Client: The target is a MoaD family protein from a Candidatus Bathyarchaeota archaeon, and the binder is a nanobody.

Target sequence: MSVRVRVLLHANFRETVGKREIIEEINSNSTLRDILDKLAQKYGRDFKQIVDPGTGAISLEFLVSINGRIMRDANVKLNNDDVLILSIPVGGG

Starting nanobody: QVQLQESGGGLVQAGGSLRLSCAASGSKYKFNLMGWYRQAPGKQREFVAISGIDSPLYAGSVKGRFTISRDNAKNTVYLQMNSLEPEDTAVYYCNVLDPFNGYWGQGTQVTVSA

The two are predicted to dock like this:
Amino acid sequence: MSVRVRVLLHANFRETVGKREIIEEINSNSTLRDILDKLAQKYGRDFKQIVDPGTGAISLEFLVSINGRIMRDANVKLNNDDVLILSIPVGGG
Amino acid sequence: QVQLQESGGGLVQAGGSLRLSCAASGSKYKFNLMGWYRQAPGKQREFVAISGIDSPLYAGSVKGRFTISRDNAKNTVYLQMNSLEPEDTAVYYCNVLDPFNGYWGQGTQVTVSA
């Protein structure tokens, strides 16, 4: 069974993808980490920088939320119709 | 067009308190996330605190001393800063997100003297 997730892209993620939102269809047991890996494969490495590969922790340089809930850990399950916001709140250079 | 009005900064002695405010207006959407970042001279801008619909999140260096809160009816986010230390000296920036965009305030200076 698959779930559909709406990804709202802010800042550099929008520039990289060329869209302000995308719809991703993923397996029902998928995590936030899984969707970020899929986006990195599809659109580039900017998405892979969000998560520490060893721990699954979300870097404080990025802002990631699911349905308005701020995420510090990417090892969380996604549900159908979840709305993700991906942004860089720190203006690095 | 979204506008942010920051206030509450100033000069305070170590151990003192300040309360920052940031009122946001001009979006036809609700603001999902509201928070505070800071930048000290010669350093990169760093995360301080952010509030969503759940429990807020704090940087380790301010946890227990700073409290973020929101008044959603006024689209205003606050940062209560207690037990201030000289290392808290920085320009504090309001950051707010609606579903489609993120917005930054112009910053307010907080100076903590020894």
């Amino acid at each position: 069974m698959s779930v559909r997730v709406r990804v709202l892209l802010h800042a550099n993620f929008r520039e990289t993808v060329g869209k302000r939102e995308i719809i991703e269809e993923i397996n029902s047991n998928s995590t936030l980490r899984d969707i970020l890996d899929k986006l990195a494969q599809k659109y580039g490495r900017d998405f892979k920088q969000i998560v520490d590969p060893g721990t699954g922790a979300i870097s404080l340089e990025f802002l990631v939320s699911i349905n308005g809930r701020i995420m510090r850990d990417a090892n969380v399950k996604l549900n159908n119709d979840d709305v993700l916001i991906l942004s860089i709140p720190v203006g690095g250079g | 067009q979204v506008q942010l009005q920051e206030s509450g900064g100033g000069l305070v002695q170590a151990g003192g308190s300040l309360r920052l405010s940031c009122a946001a207006s001009g979006s036809k959407y609700k603001f999902n996330l509201m928070g505070w970042y800071r930048q000290a001279p010669g350093k990169q801008r760093e995360f301080v605190a952010i509030s969503g619909i759940d429990s807020p999140l704090y940087a380790g260096s301010v946890k227990g001393r700073f409290t973020i809160s929101r008044d959603n009816a006024k689209n205003t986010v606050y940062l209560q800063m207690n037990s201030l230390e000289p290392e808290d000296t920085a320009v504090y920036y309001c950051n707010v997100l609606d579903p489609f965009n993120g917005y930054w305030g112009q910053g307010t200076q907080v100076t903590v003297s020894a």

Where does it sit on the target?

Consultant: It covers a strand surface bearing the target's His10, Leu63, Ser65 and Ile85. Beside that lie a loop carrying Gly68, Arg69, Ile70 and Arg72, and a helix carrying Arg14. All structures and outcomes here are computed rather than measured, with binding judged by a model's score for the interface. Residues are numbered sequentially along each chain, not by an antibody scheme.

Client: The first trial puts isoleucine in place of Leu33, tyrosine in place of Asp54, leucine in place of Tyr58 and phenylalanine in place of Leu97. What happens?

Consultant: Predicted affinity falls sharply, so the starting nanobody remains the working design. There, Leu33 in CDR1 rests on the target's Leu63, Ser65 and Ile70, Asp54 in CDR2 forms a salt bridge with its Arg69, and Leu97 in CDR3 meets its His10 and Leu63. Tyr58 has no steady contact. The variant cannot be placed reliably, and no single mutation can be blamed.

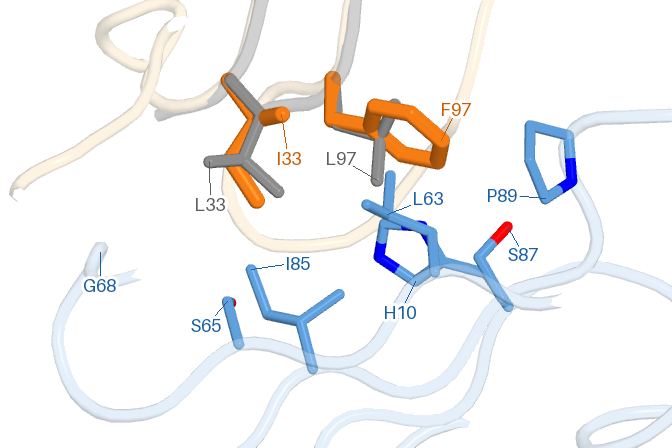
Phenylalanine in place of Leu97 and isoleucine in place of Leu33, overlaid on the earlier pose near target His10, Leu63 and Ser65, with old side chains gray, new ones orange and target residues blue. These views use one predicted model apiece and draw its polar contacts as dashes; a bond that most other predictions lack is treated as absent in the text.

Client: What about asparagine in place of both Ile53 and Gly102?

Consultant: That variant is inferior by the score. Ile53 lies against the target's Gly68 and shares a backbone hydrogen bond with it, while Gly102 only grazes its His10. Replacing glycine may restrict the shape of CDR3, but the new pose is too uncertain to tell.

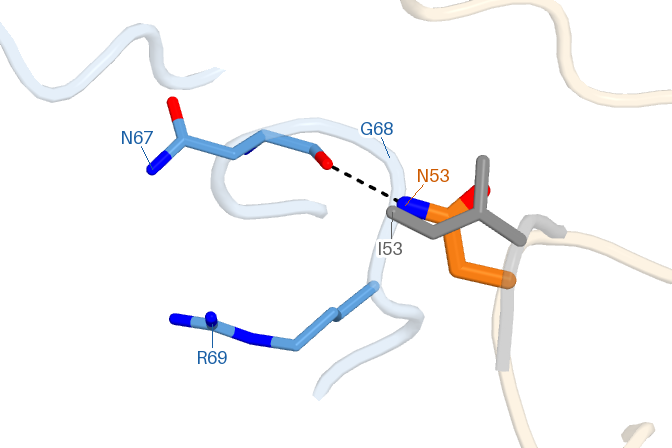
Asparagine in place of Ile53, beside target Asn67, Gly68 and Arg69.

Client: And glutamate in place of Asn32, tyrosine in place of Leu33, tryptophan in place of Ile50 and histidine in place of Phe100?

Consultant: These are predicted to weaken binding greatly. Asn32 normally meets the target's Ile85, Phe100 its Arg14 and Arg20, and Leu33 and Ile50 share its Leu63 and Ile70. Two large rings might crowd that shared patch, though there is no dependable pose to check.

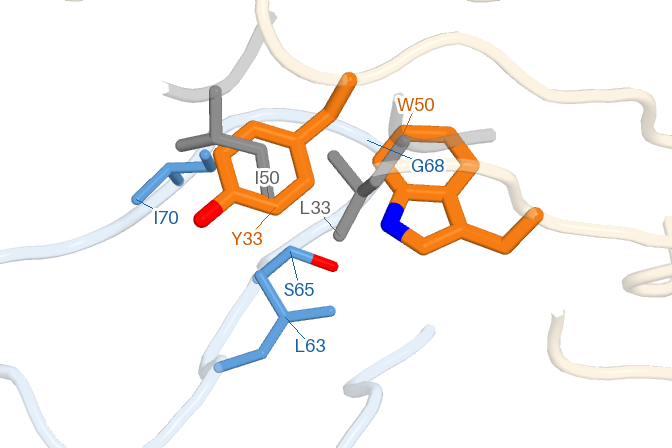
Tyrosine in place of Leu33 and tryptophan in place of Ile50, near target Leu63, Ser65 and Ile70.

Client: How does aspartate in place of Ile53 fare, with tyrosine in place of Phe100?

Consultant: Predicted affinity is about the same, and the working design stays. Tyr100 keeps the contacts with the target's Arg14 and Arg20 and adds a hydrogen bond to its Glu21. Asp53 retains the backbone bond to target Gly68, but neighboring Asp54 loses its salt bridge to target Arg69. Gain and loss may cancel.

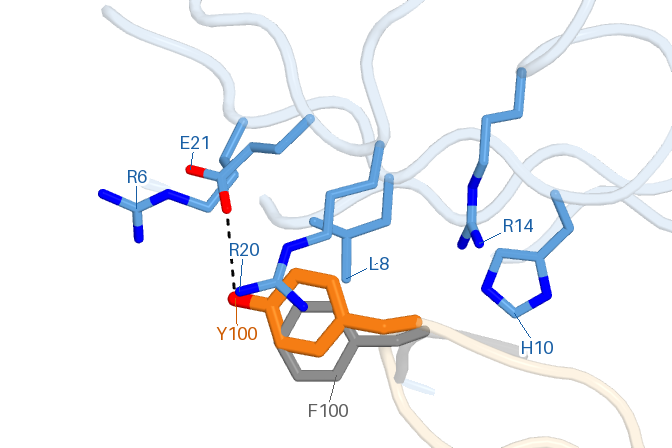
Tyrosine in place of Phe100, near target Arg14, Arg20 and Glu21.

Client: Suppose tyrosine in place of Phe100 comes with threonine in place of Ser51.

Consultant: Predicted affinity rises, and this becomes the working design. Tyrosine, with its extra hydroxyl, again bonds to the target's Glu21, this time with no salt bridge lost. Thr51 only brushes the target's Ile70, as serine does. The contacts point toward the tyrosine, but this trial does not separate the two mutations.

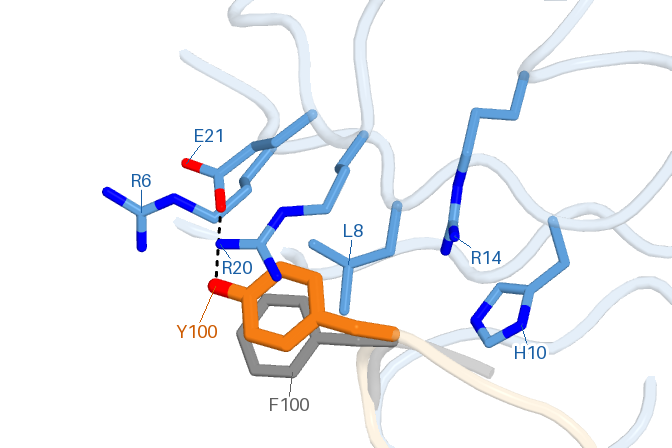
Tyrosine in place of Phe100, with target His10, Arg14, Arg20 and Glu21.

Client: What does threonine in place of Leu57 do?

Consultant: It is level by the score and is not kept. Either side chain at this CDR2 position leans on the target's Arg72, which suggests that leucine's larger nonpolar surface offers little advantage there.

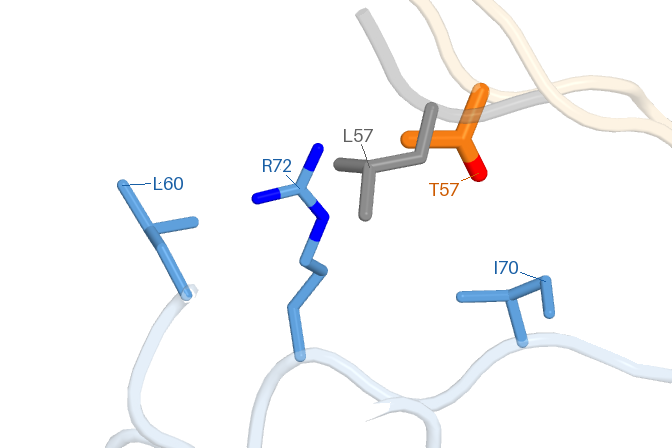
Threonine in place of Leu57, near target Leu60, Ile70 and Arg72.

Client: And arginine in place of Leu33, with glutamine in place of Leu57?

Consultant: The pair is predicted to destabilize the complex severely. Leu33 in the working design covers the target's Ser65 and Ile70, and Leu57 touches its Arg72. No trustworthy pose emerges for the variant. Plausibly, a positive charge is costly to bury on a largely nonpolar patch bordered by target arginines.

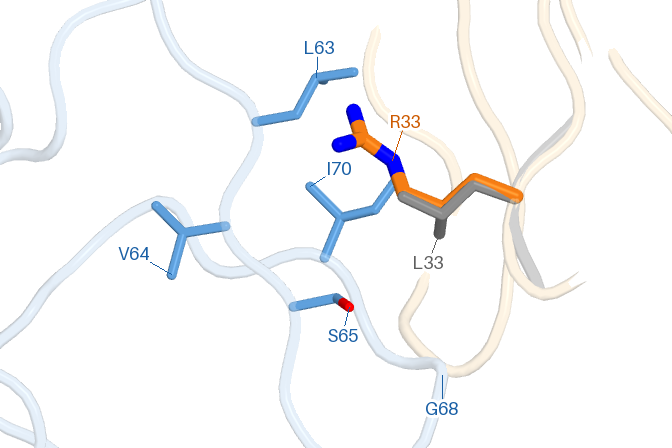
Arginine in place of Leu33, overlaid on the earlier pose near target Leu63, Ser65 and Ile70.

Client: Next is leucine in place of Asn32, phenylalanine in place of Leu33, aspartate in place of Leu57 and isoleucine in place of Pro99.

Consultant: Together they are predicted to strengthen binding, and all four enter the working design. Phe33 spreads across the target's Leu63 and Gly68 as well as Ser65 and Ile70. Asp57 turns simple contact with target Arg72 into a salt bridge. Ile99 keeps the backbone bond to target His10 and reaches its Leu8, while Leu32 largely loses touch with its Ile85.

Elsewhere, the binder's Phe47 gains contact with target Leu60, and Tyr100 and Asn101 gain hydrogen bonds to target His10 and Arg14, respectively. Ile50 lets go of target Leu63, and Ile53 loses its backbone bond to target Gly68. Broader nonpolar contact and charge pairing probably outweigh those losses, but the credit belongs to the set.

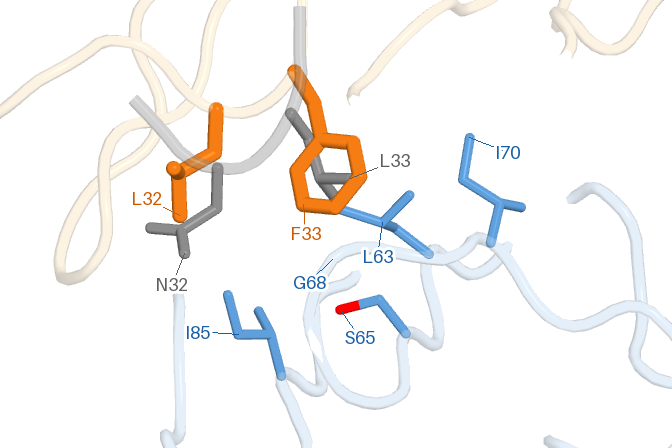
Phenylalanine in place of Leu33 and leucine in place of Asn32, near target Leu63, Ile70 and Ile85.

Client: What if threonine goes in place of Asp57?

Consultant: Predicted affinity falls, so aspartate stays. Threonine still touches the target's Arg72 but cannot form the salt bridge, and Ile50 regaining target Leu63 does not compensate. Since threonine and leucine are about equal in the earlier comparison, the negative charge seems to be what matters.

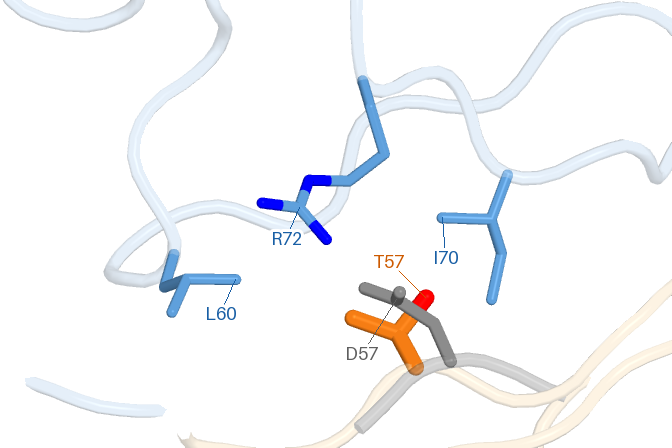
Threonine in place of Asp57, near target Leu60, Ile70 and Arg72.

Client: How about isoleucine in place of Leu97?

Consultant: It is far superior by the score and joins the working design. Leucine touches the target's His10 and Leu63, whereas isoleucine keeps only Leu63, and the binder's Tyr100 loses its bond to target Glu21. These contacts do not explain the gain. Branching closer to the backbone might steady CDR3, but that is conjecture.

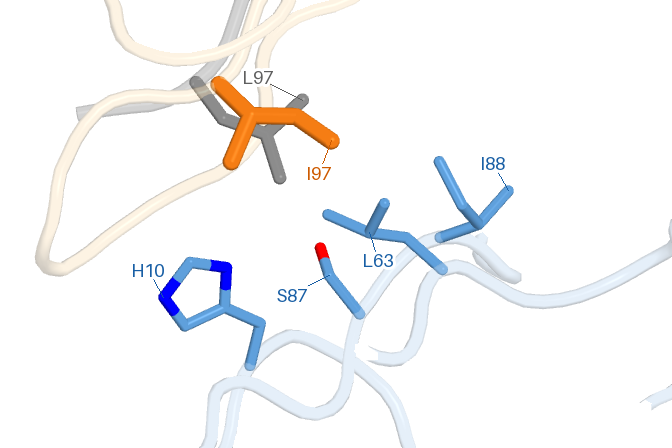
Isoleucine in place of Leu97, near target His10, Leu63 and Ser87.

Client: Consider phenylalanine in place of Leu32, isoleucine in place of Phe33, proline in place of Asp54 and arginine in place of Tyr100.

Consultant: Predicted affinity falls steeply. The mutations remove the ring covering the target's Leu63 and Ile70 and the charge paired with its Arg69. They also put a positive side chain where Tyr100 bonds through its backbone to target His10 and Arg14. Leu32 has only a glancing contact with target Ile85 to lose. With the variant's placement unresolved, any of these could contribute.

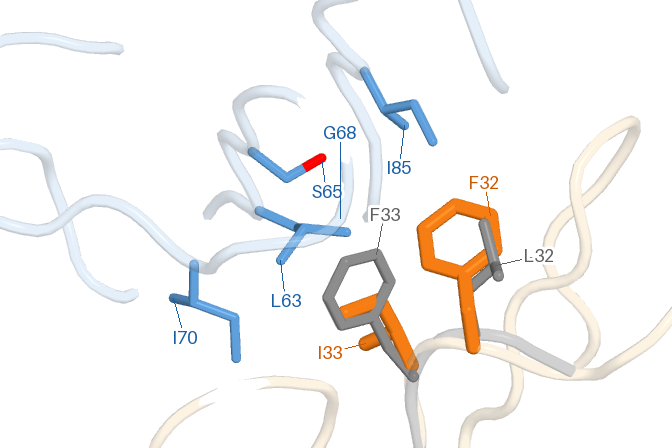
Isoleucine in place of Phe33 and phenylalanine in place of Leu32, overlaid on the earlier pose near target Leu63, Ile70 and Ile85.

Client: And serine back in place of Thr51?

Consultant: Predicted affinity holds steady, and Thr51 remains. Neither residue makes a lasting target contact here. That supports tyrosine as the useful half of the earlier pair, although the surrounding design is now different.

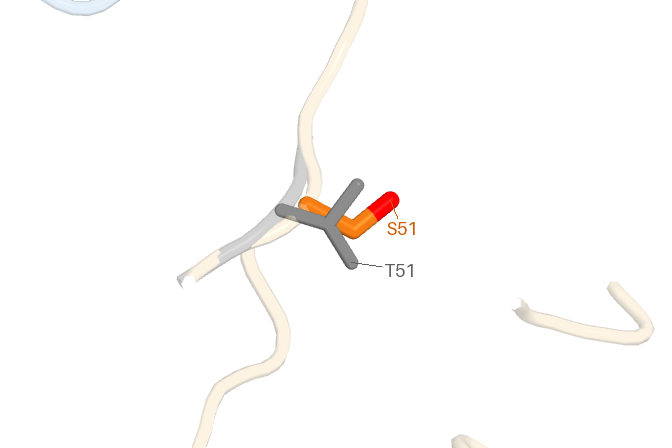
Serine in place of Thr51, with no target residue close enough to draw.

Client: What comes of phenylalanine in place of Ile50?

Consultant: This mutation alone is predicted to destabilize the complex greatly. Isoleucine rests on the target's Ile70, and phenylalanine reaches its Leu63 too, so added contact is no guarantee of improvement. The binder's Phe33 already covers both residues, and a second ring may crowd it.

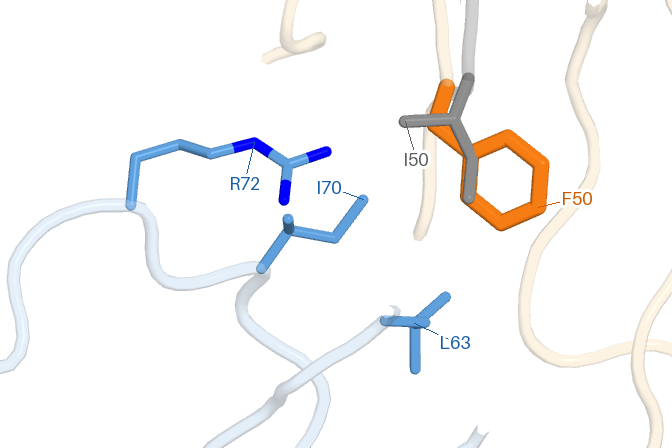
Phenylalanine in place of Ile50, near target Leu63, Ile70 and Arg72.

Client: Take histidine in place of Phe33, asparagine in place of Asp54, isoleucine in place of Tyr100 and leucine in place of Asn101.

Consultant: The result is far inferior by the score. His33 gains a hydrogen bond to the target's Ser65 but loses its Leu63. Asn54 still touches target Arg69, trading the salt bridge for a bond to the backbone of target Ile70. Positions 100 and 101 lose their hydrogen bonds to target His10 and Arg14. The new polar contacts apparently cannot repay those losses.

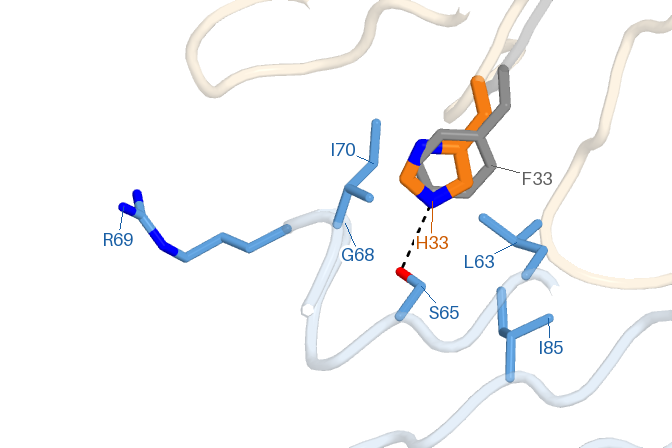
Histidine in place of Phe33, near target Leu63, Ser65, Gly68 and Ile70.

Client: What about valine in place of Ile50, proline in place of Gly52, glutamate in place of Asp57 and arginine in place of Tyr100?

Consultant: They are predicted to weaken binding markedly. In the working design, Ile50 meets the target's Ile70, Gly52 skims it, Asp57 pairs with its Arg72, and Tyr100 bonds to its His10 and Arg14. The variant has no reliable pose for comparison. Proline might distort CDR2, and arginine might repel the target's Arg14 and Arg20.

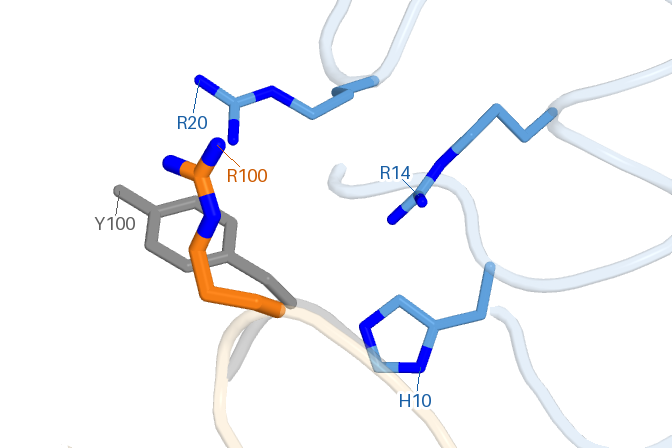
Arginine in place of Tyr100, overlaid on the earlier pose near target His10, Arg14 and Arg20.

Client: How does serine in place of Thr51 fare with aspartate in place of Ile53?

Consultant: There is no appreciable change by the score, and neither is adopted. Position 51 still lacks a steady contact, and either residue at 53 only grazes the target's Gly68. Both side chains appear peripheral.

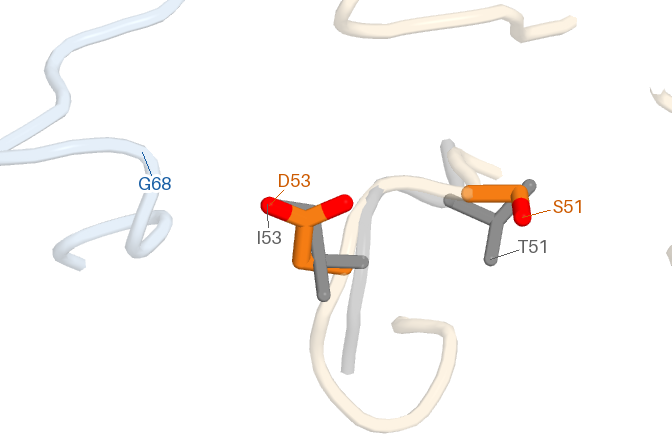
Aspartate in place of Ile53 and serine in place of Thr51, with target Gly68.

Client: And glutamate in place of Asp54, proline in place of Ile99, serine in place of Tyr100 and proline in place of Gly102?

Consultant: Predicted affinity falls, leaving the working design unchanged. Glu54 touches the target's Arg69 without the salt bridge, so length may matter alongside charge. Pro99 gives up target Leu8, while Pro102 settles against target His10, which glycine only brushes. The backbone bonds from positions 99 and 100 survive. The lost contacts are plausible causes, though no mutation is isolated.

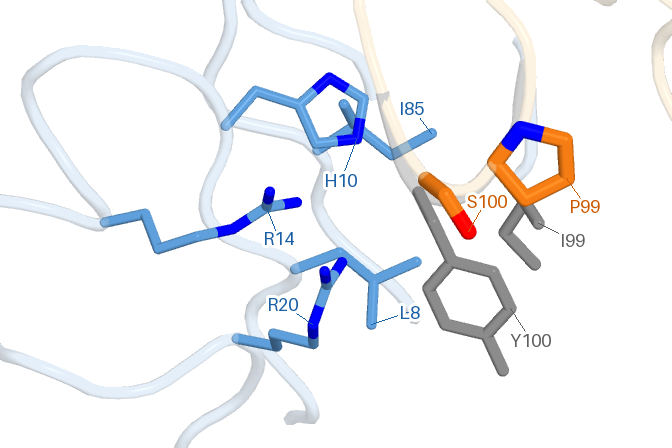
Serine in place of Tyr100 and proline in place of Ile99, near target Leu8, His10 and Arg14.

Client: Which design is best overall?

Consultant: The working design carrying Leu32, Phe33, Thr51, Asp57, Ile97, Ile99 and Tyr100. It is far superior to the start by the score, and its interface is predicted with confidence.

Its sequence: QVQLQESGGGLVQAGGSLRLSCAASGSKYKFLFMGWYRQAPGKQREFVAITGIDSPDYAGSVKGRFTISRDNAKNTVYLQMNSLEPEDTAVYYCNVIDIYNGYWGQGTQVTVSA

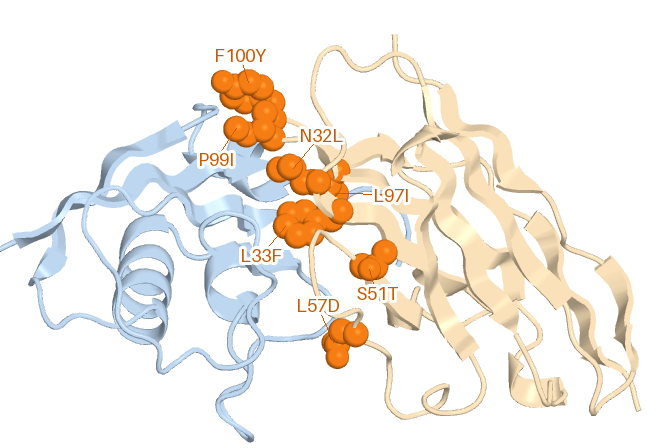
The whole final complex, with the target pale blue, the binder pale orange and side chains that differ from the start as orange spheres.

Client: So what does this target want from a binder?

Consultant: The predictions favor a carefully fitted nonpolar center over the target's Leu63 and Ile70, with phenylalanine at binder position 33 and isoleucine at 50 and 97. Single mutations support both isoleucines, while Phe33 is favored as part of a set. Beside that center, they favor aspartates at 54 and 57, facing the target's Arg69 and Arg72, with the clearest evidence at 57.

In CDR3, the favored arrangement has nonpolar Ile99 against target Leu8, backbone hydrogen bonds from 99 and 100 to target His10, and bonds from Tyr100 and polar Asn101 to target Arg14. The framework's Gln44, Arg45 and Phe47 add contacts with the target's Gly93, Val90 and Leu60, respectively. Binder positions 51 and 53 look more tolerant.

The predictions argue against a bulky ring at 50 and against removing the charge at 57. Less certainly, because the mutations come in groups, they also disfavor arginine at 33 or 100, polar rings at 33, and replacing Asp54.